Scientist: The target is the flagellar secretion chaperone FliS from Pseudomonadota, with this sequence: MMYGAKAYAQVGLETGINSASPHGLIVMLYEGAIEAIRKAKIYLEMQNIEMKTKSVDKALRIIKDGLTASLDVNAGGALAQQLLSLYDYIGKELILANAQNSPERMDTCIALLDDLRTAWLEIGQTATKS

The starting minibinder is: DPFKGYTPMQKRVFENMLDFLRAYFKSEKDYEEFKKFAQSLSPEEKKEAMREVFRELAKKGKAGGLSGEQLLRIIDVLLDENL

Co-folded model of the target and the binder:
């Protein structure tokens, strides 16, 4: 093992370079959750209830452990509280969609997550400077 | 294929790390040499590299307002093989 990535990262960070935004990571969380719900719909159509439930559980983990955990509700003000409430709503709706085997409720969750994904992409594009 | 055995999401996270690190190299040649080295790492070495790079970015205030703990949670969710 030459130096490992830690040594290379340390050298780069010490040279005083402009920071990049991790917006891409947040977009990836939305995309992962949407994909998991889409897979759940496919498994439901196939009557594969085990894999449908696993796919829903994956989406729920992304929402709870990724998206909700990324919020600073103590410092983030009204926007952070609104996002927390929306993530909670989506999680509850997805739990109900799973229990009821409802592709319509899954579609509602996908649409909300996709709206959020688009908003995050637009924020990243408008914040980019040449 | 340096990403054999990776999920598409794991590949995207690693590529995101490489993009962040590009700005830290003085020349494209040095960056390409680093990128080739990083891509040759084992799957577990790549995962640890991603965690350590994003942890260091948070310590230096280069994480777009996210804390190191928040970044590591996001990375762990994205890198989970079962996602």
């Amino acid at each position: 093992m030459m130096y490992g990535a830690k040594a290379y990262a340390q050298v780069g960070l010490e040279t005083g370079i402009n920071s990049a935004s991790p917006h891409g990571l947040i977009v990836m969380l939305y995309e992962g959750a949407i994909e998991a719900i889409r897979k759940a719909k496919i498994y439901l159509e196939m009557q594969n209830i085990e894999m449908k439930t696993k796919s829903v559980d994956k989406a729920l983990r992304i929402i709870k452990d990724g998206l909700t955990a990324s919020l600073d509700v103590n410092a983030g003000g009204a926007l952070a509280q609104q996002l927390l409430s929306l993530y909670d709503y989506i999680g509850k709706e997805l739990i109900l969609a799973n229990a009821q085997n409802s592709p319509e409720r899954m579609d509602t969750c996908i649409a909300l997550l996709d709206d959020l994904r688009t908003a995050w992409l637009e924020i990243g594009q408008t914040a980019t400077k040449s | 294929d340096p990403f054999k055995g990776y999920t598409p999401m794991q590949k995207r996270v690693f590529e995101n790390m490489l993009d962040f690190l590009r700005a830290y190299f003085k020349s494209e040649k040095d960056y390409e040499e680093f990128k080739k080295f990083a891509q040759s790492l084992s799957p577990e070495e790549k995962k640890e590299a991603m965690r350590e790079v994003f942890r260091e970015l948070a310590k230096k205030g280069k994480a777009g307002g996210l804390s190191g703990e928040q970044l590591l949670r996001i990375i762990d969710v994205l890198l989970d093989e079962n996602l």

Colleague: All structures and effects on binding here are computed, from a model's assessment of the interface, rather than measured.

Scientist: Does V13Y+I75H weaken or strengthen the binder's association with the target?

Colleague: It is predicted to do neither. The starting design has no reliable placement on FliS. In the variant, Y13 in the binder's first helix rests against target M28, while H75 in the fourth finds no consistent partner. That contact brings no clear gain, so the starting design remains the baseline.

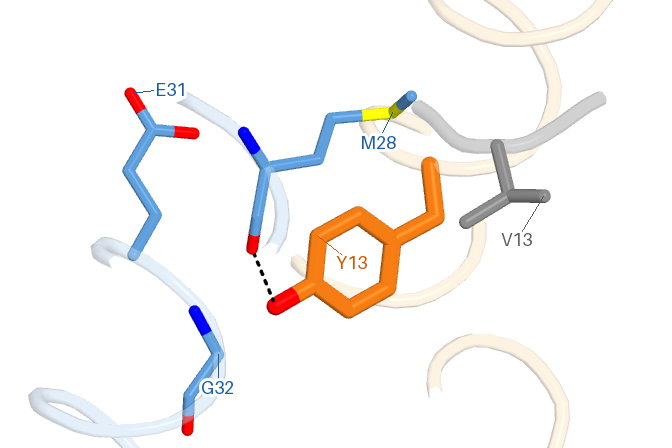
V13Y near target M28, E31 and G32, with the old binder overlaid on the new pose, the old side chain gray, the new one orange and target residues blue. Throughout, dashed lines are the polar contacts of just the one model drawn; some don't hold up in repeat predictions, and the text doesn't count them.

Scientist: Does Y24K reduce the binder's affinity?

Colleague: No, predicted affinity seems steady. An aromatic ring in the first helix gives way to a flexible positive side chain, but neither version docks convincingly, so this says little about what the position needs. The baseline stays.

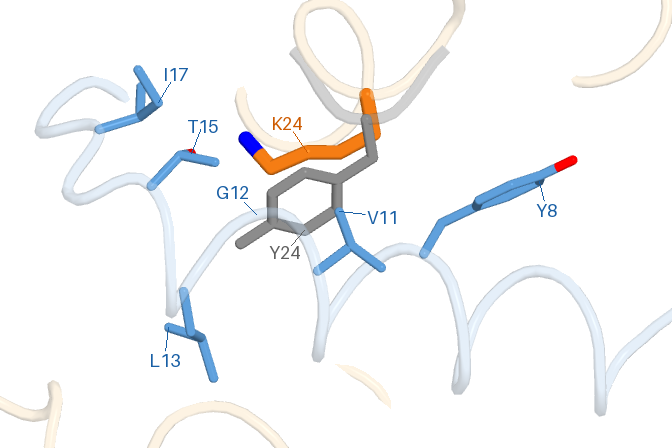
Y24K near target Y8, G12, L13 and T15, with the old binder overlaid on the new pose.

Scientist: Rank F20D against the baseline: which binds more strongly?

Colleague: The baseline, according to the prediction. Putting a charge in place of a hydrophobic ring in the first helix could remove useful packing, though both placements are too uncertain to show that.

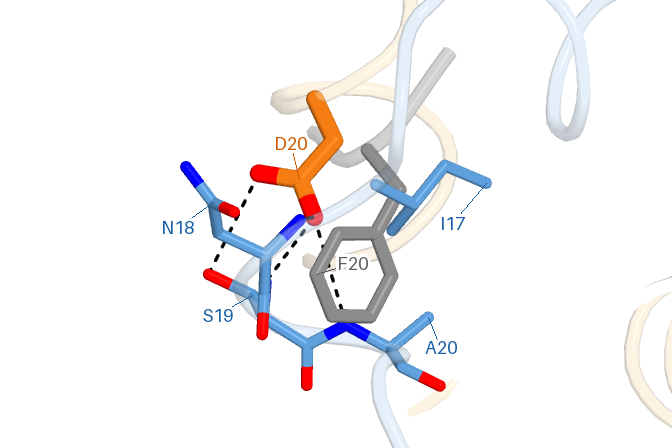
F20D near target I17, N18, S19 and A20, with the old binder overlaid on the new pose.

Scientist: Is the association weaker or stronger with L78V?

Colleague: Weaker in the model, so leucine stays in the fourth helix. Valine is shorter and generally less suited to helices, but there is no dependable pose on either side to explain the decline.

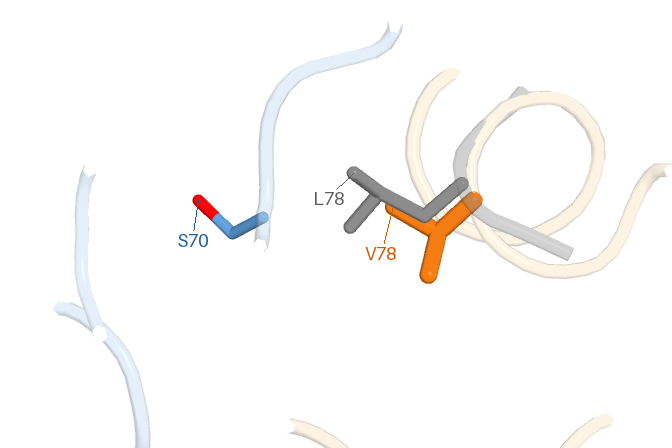
L78V near target S70, with the old binder overlaid on the new pose.

Scientist: Does R12V+F34Q+G64M+D80Y lower affinity?

Colleague: Yes, predicted affinity falls, and the set is dropped. It removes charges from the first and fourth helices, a ring from the second and a flexible glycine from a loop. With the docking still unresolved, no single mutation can be blamed.

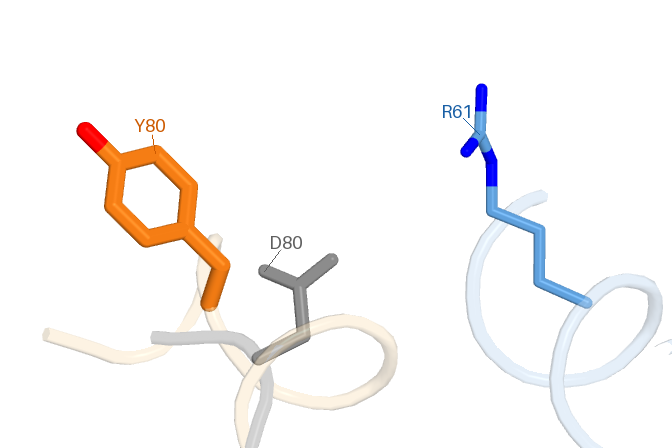
D80Y near target R61.

Scientist: Which binds more strongly, A63W or the baseline?

Colleague: The variant appears stronger in the prediction and becomes the baseline. The binder now settles into a defined pose, with W63, in the loop before the fourth helix, lying against target A20. The broad ring may help by covering that small nonpolar side chain, though one contact need not explain the whole change.

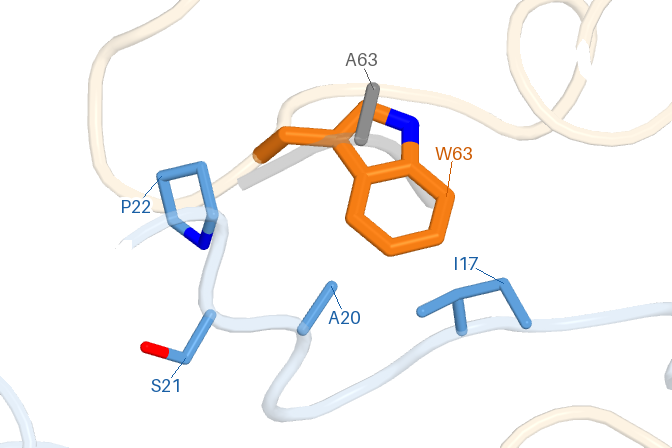
A63W near target I17, A20, S21 and P22.

Scientist: What does F25I+E45G do to the association?

Colleague: It is predicted to weaken it sharply, and the pose becomes unreliable. In the baseline, binder loop residue F25 lies against target G12 and L13, while E45 in the third helix only grazes target M1. A flat ring can fit closely over glycine, so its loss is a plausible cause, but the new glycine could also loosen the helix. Neither mutation is kept.

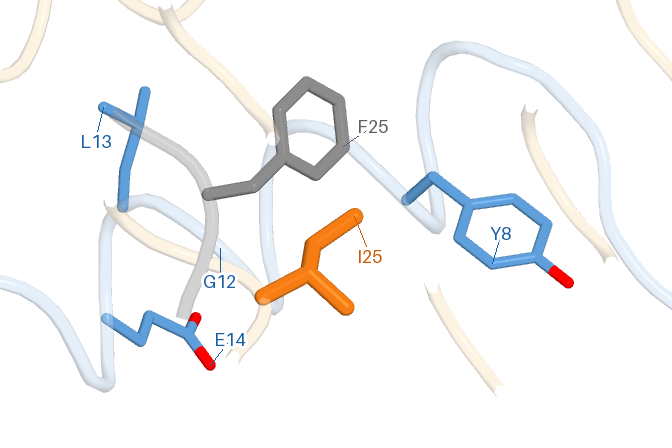
F25I near target Y8, G12, L13 and E14.

Scientist: Does F34I+E52V+L57I+I74R cost any affinity?

Colleague: Yes, a great deal in the model, and no clear pose survives. In the baseline, binder F34 meets target Y8, L57 meets target L13, and E52 brushes target A5. Binder I74, in the fourth helix, sits against target L25, L29 and S70. Arginine seems poorly suited to that largely hydrophobic patch, although the other mutations may contribute. The baseline stands.

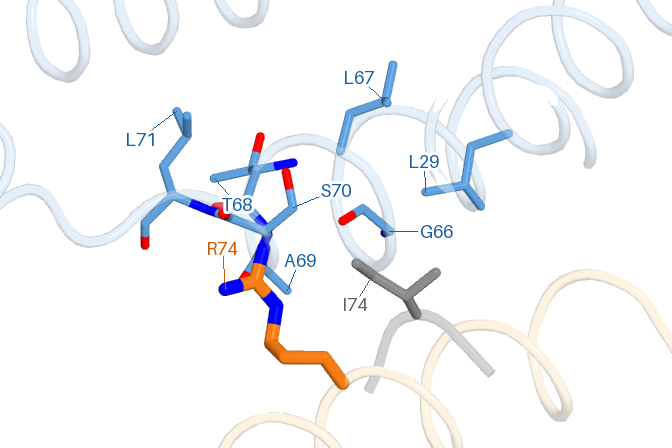
I74R near target L29, A69 and S70, with the variant overlaid on the earlier design's pose.

Scientist: How does F34M+F37M+E45H+F54L rank against the baseline?

Colleague: The baseline is predicted to bind far more strongly, and the variant has no settled placement. Binder F34 and F37, in the second helix, both contact target Y8, with F37 also covering G4 and A5. In the third helix, F54 meets target L25 and E45 skims M1. The replacements for the phenylalanines are still hydrophobic, which suggests ring shape matters, either at the interface or within the binder's fold.

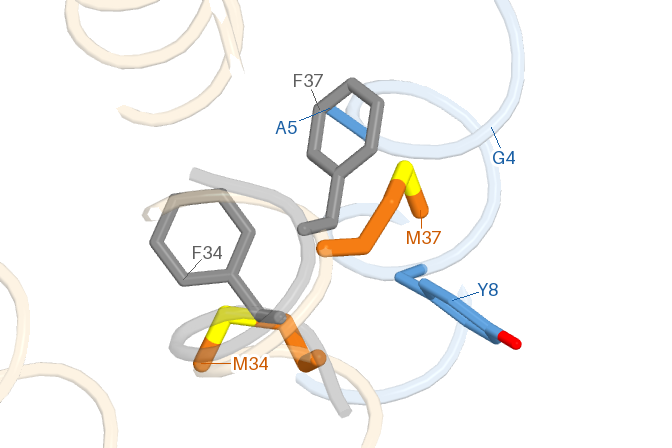
F37M and F34M near target G4, A5 and Y8.

Scientist: Does M9P+F25Y+K26R+I74R weaken or strengthen binding?

Colleague: It greatly weakens predicted binding, again leaving the pose uncertain, so it is discarded. In the baseline, binder M9 rests on target E35, and K26 hydrogen-bonds to the backbone of target V11 and G12, beside the F25 contact. Proline may disturb the first helix, and arginine at 74 again puts a charge where isoleucine meets target leucines. Those risks prevent a separate verdict on the milder loop mutations.

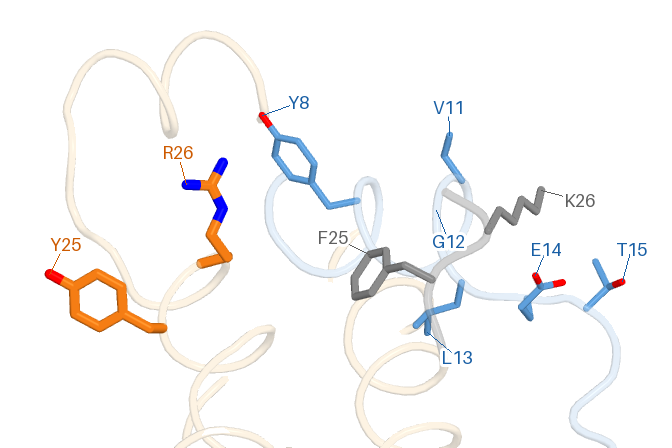
K26R and F25Y near target V11, G12, L13 and E14, with the variant overlaid on the earlier design's pose.

Scientist: Does M17L+G64S+L71M+N82L reduce affinity?

Colleague: No, predicted affinity rises substantially, and all of these enter the baseline. Near the binder's end, N82 only brushes target G32 and I62, whereas L82 packs against them. The rest changes little: L17 lightly touches target L25 as well as M28, S64 still grazes target A20 and P22, and M71 loses a marginal contact with target L25. Replacing a polar amide with leucine at a nonpolar patch is an attractive explanation, but its share is not isolated.

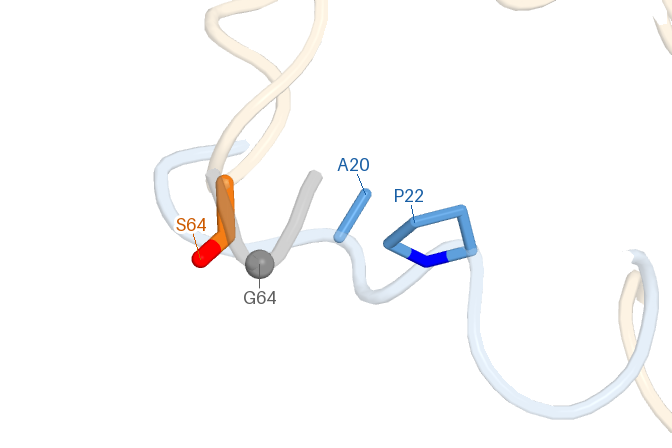
G64S near target A20 and P22.

Scientist: Which is the stronger binder, R12Q+F25Y+F37V+G61K or the baseline?

Colleague: The baseline, by a wide predicted margin. Binder Q12 loses arginine's salt bridge to target E31, and V37 keeps target Y8 but no longer covers G4 and A5. Binder Y25 retains the G12 and L13 contacts, and K61 merely skims the target. Although binder F34 gains target A9, the K26 hydrogen bond to target V11 disappears, as does packing by binder V13 and E56. These scattered losses probably add up.

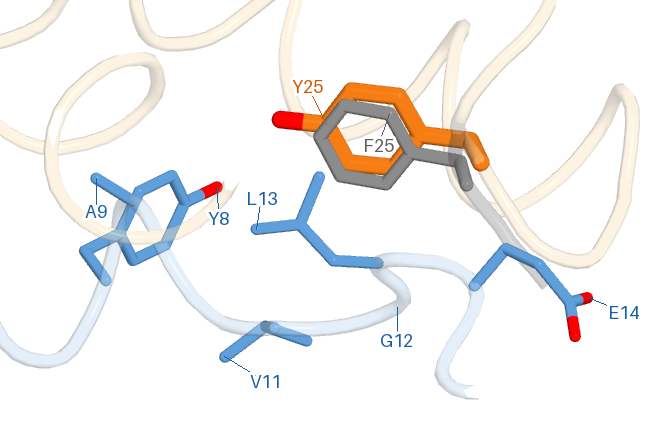
F25Y near target Y8, G12, L13 and E14.

Scientist: Does L78V+L82M loosen or tighten the association?

Colleague: Neither, in the model, so the baseline is unchanged. Binder L78 spans target L25, M28 and L29, while valine reaches only L29. Meanwhile, M82 adds target M28 to its G32 and I62 contacts. Binder K62 gains a backbone hydrogen bond to target A20, and M9 and V13 lose some packing. These gains may offset the shorter valine, which fares worse alone in the starting design.

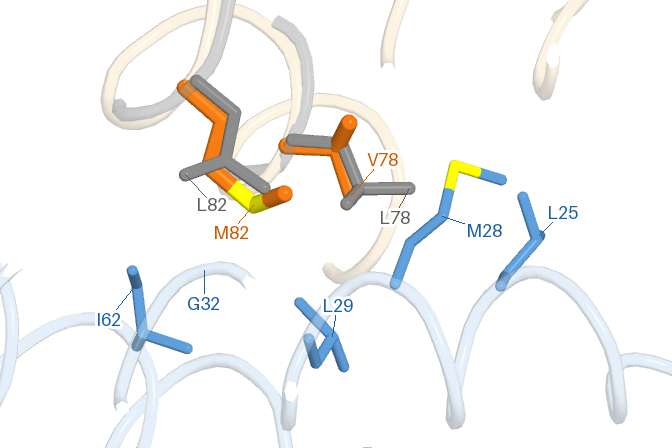
L82M and L78V near target L25, M28, L29, G32 and I62.

Scientist: Does affinity drop with F20W+L41V?

Colleague: Yes, it is predicted to, so neither is kept. Binder W20 preserves phenylalanine's contact with target L25 and adds a hydrogen bond to the backbone of target S21. Loop position 41 has no stable contact either way. Elsewhere, binder V53 gains target L13, but M9 loses target E31 and V13 loses target M28. The larger ring may shift the first helix, so that an extra hydrogen bond comes at the expense of packing.

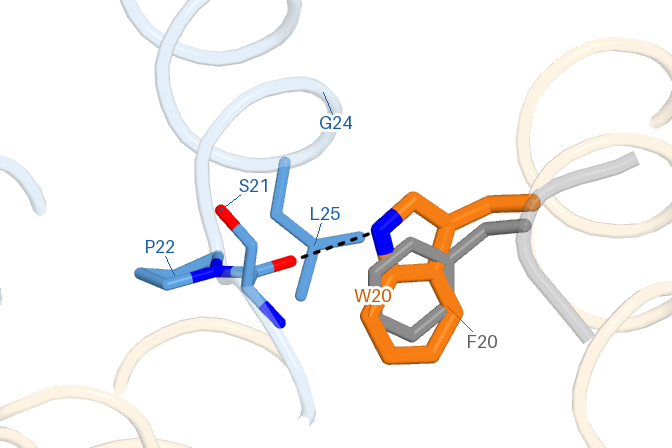
F20W near target S21, P22, G24 and L25.

Scientist: Rank E45D+E52A+E56Q+L57Q against the baseline.

Colleague: The baseline is expected to bind more strongly. Contacts shuffle along the binder's third helix: position 45 moves from grazing target M2 to packing on M1, 52 from A5 to K6, and 56 from K6 and A9 to Q10. Binder Q57 still meets target L13, but offers it a polar side chain. Binder F34 and M71 gain contacts, while K26 loses its hydrogen bond to target V11 and its packing on G12, and K60 loses target L13. A poorer fit around that target stretch may explain the result.

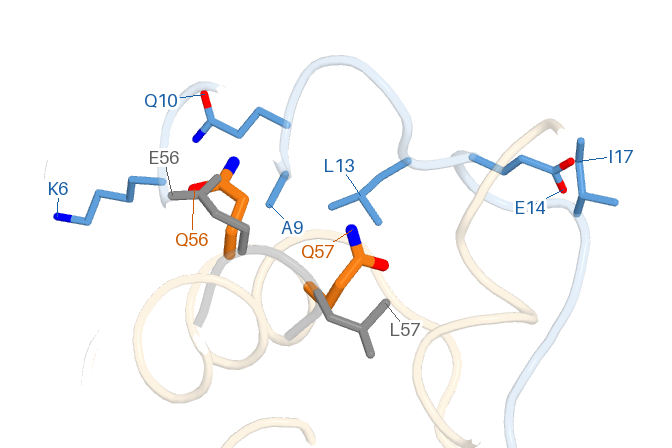
E56Q and L57Q near target K6, A9, Q10 and L13.

Scientist: Does M9R+W63A weaken or strengthen the association?

Colleague: It strengthens it in the prediction, and both are carried forward. Binder M9 packs against target E31 and E35, whereas R9 forms a salt bridge with E35, despite the positive target K39 and K58 nearby. Binder W63 has no lasting contact by this stage, and alanine has none either. Elsewhere, binder D80 gains a salt bridge to target R61 and V77 packs against that arginine, while L57 loses target L13. Better charge pairing plausibly helps, though the two mutations are not tested apart.

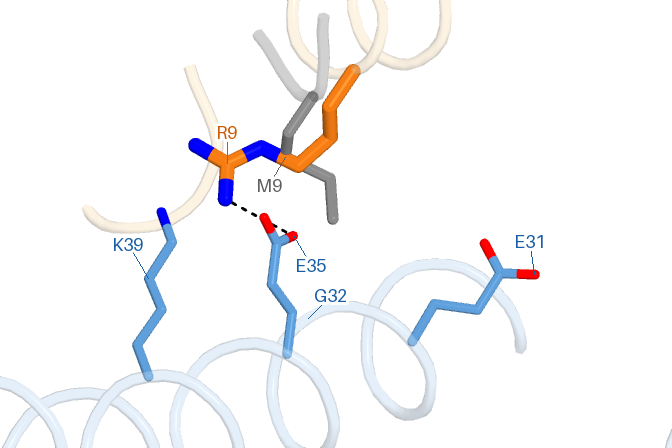
M9R near target E31, G32, E35 and K39.

Scientist: Which design is best overall?

Colleague: That last variant, with a confidently modelled interface and far stronger predicted binding than the start. It carries M9R+M17L+G64S+L71M+N82L, with position 63 back to alanine: DPFKGYTPRQKRVFENLLDFLRAYFKSEKDYEEFKKFAQSLSPEEKKEAMREVFRELAKKGKASGLSGEQMLRIIDVLLDELL

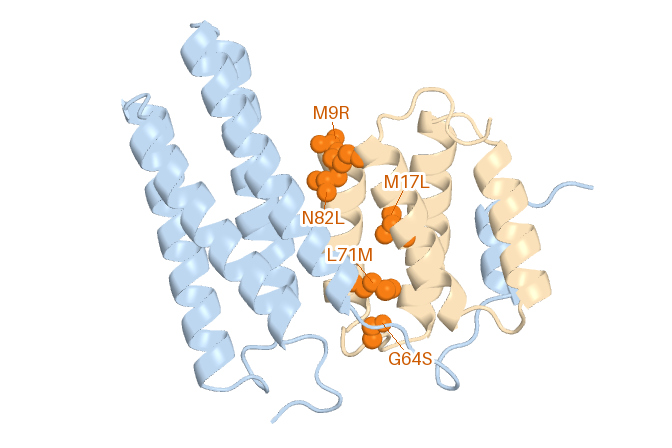
The whole final complex, with the target pale blue, the binder pale orange and side chains that differ from the start as orange spheres.

Scientist: So what does this target want from a binder?

Colleague: The predictions favor hydrophobic side chains over target L25, M28, L29, G32 and I62, supplied by binder V13, F20, I74, I75, V77, L78 and L82. They also favor aromatic rings along the target's N-terminal stretch, with binder F34 and F37 against Y8, and F25 against G12 and L13.

Polar contacts frame that packing. Binder Y24 and K26 hydrogen-bond to the target backbone around V11 to E14, and Y24 and S64 to that of target A20. Opposite charges pair binder R9 with target E35, and binder D80 and E81 with target R61.

The predictions argue against a charge at binder 20, and, less certainly because the mutations come in groups, against arginine at 74, tryptophan at 20, proline at 9 and losing the rings at 25, 34 and 37. Tryptophan at 63 helps the starting design but appears dispensable in the later one.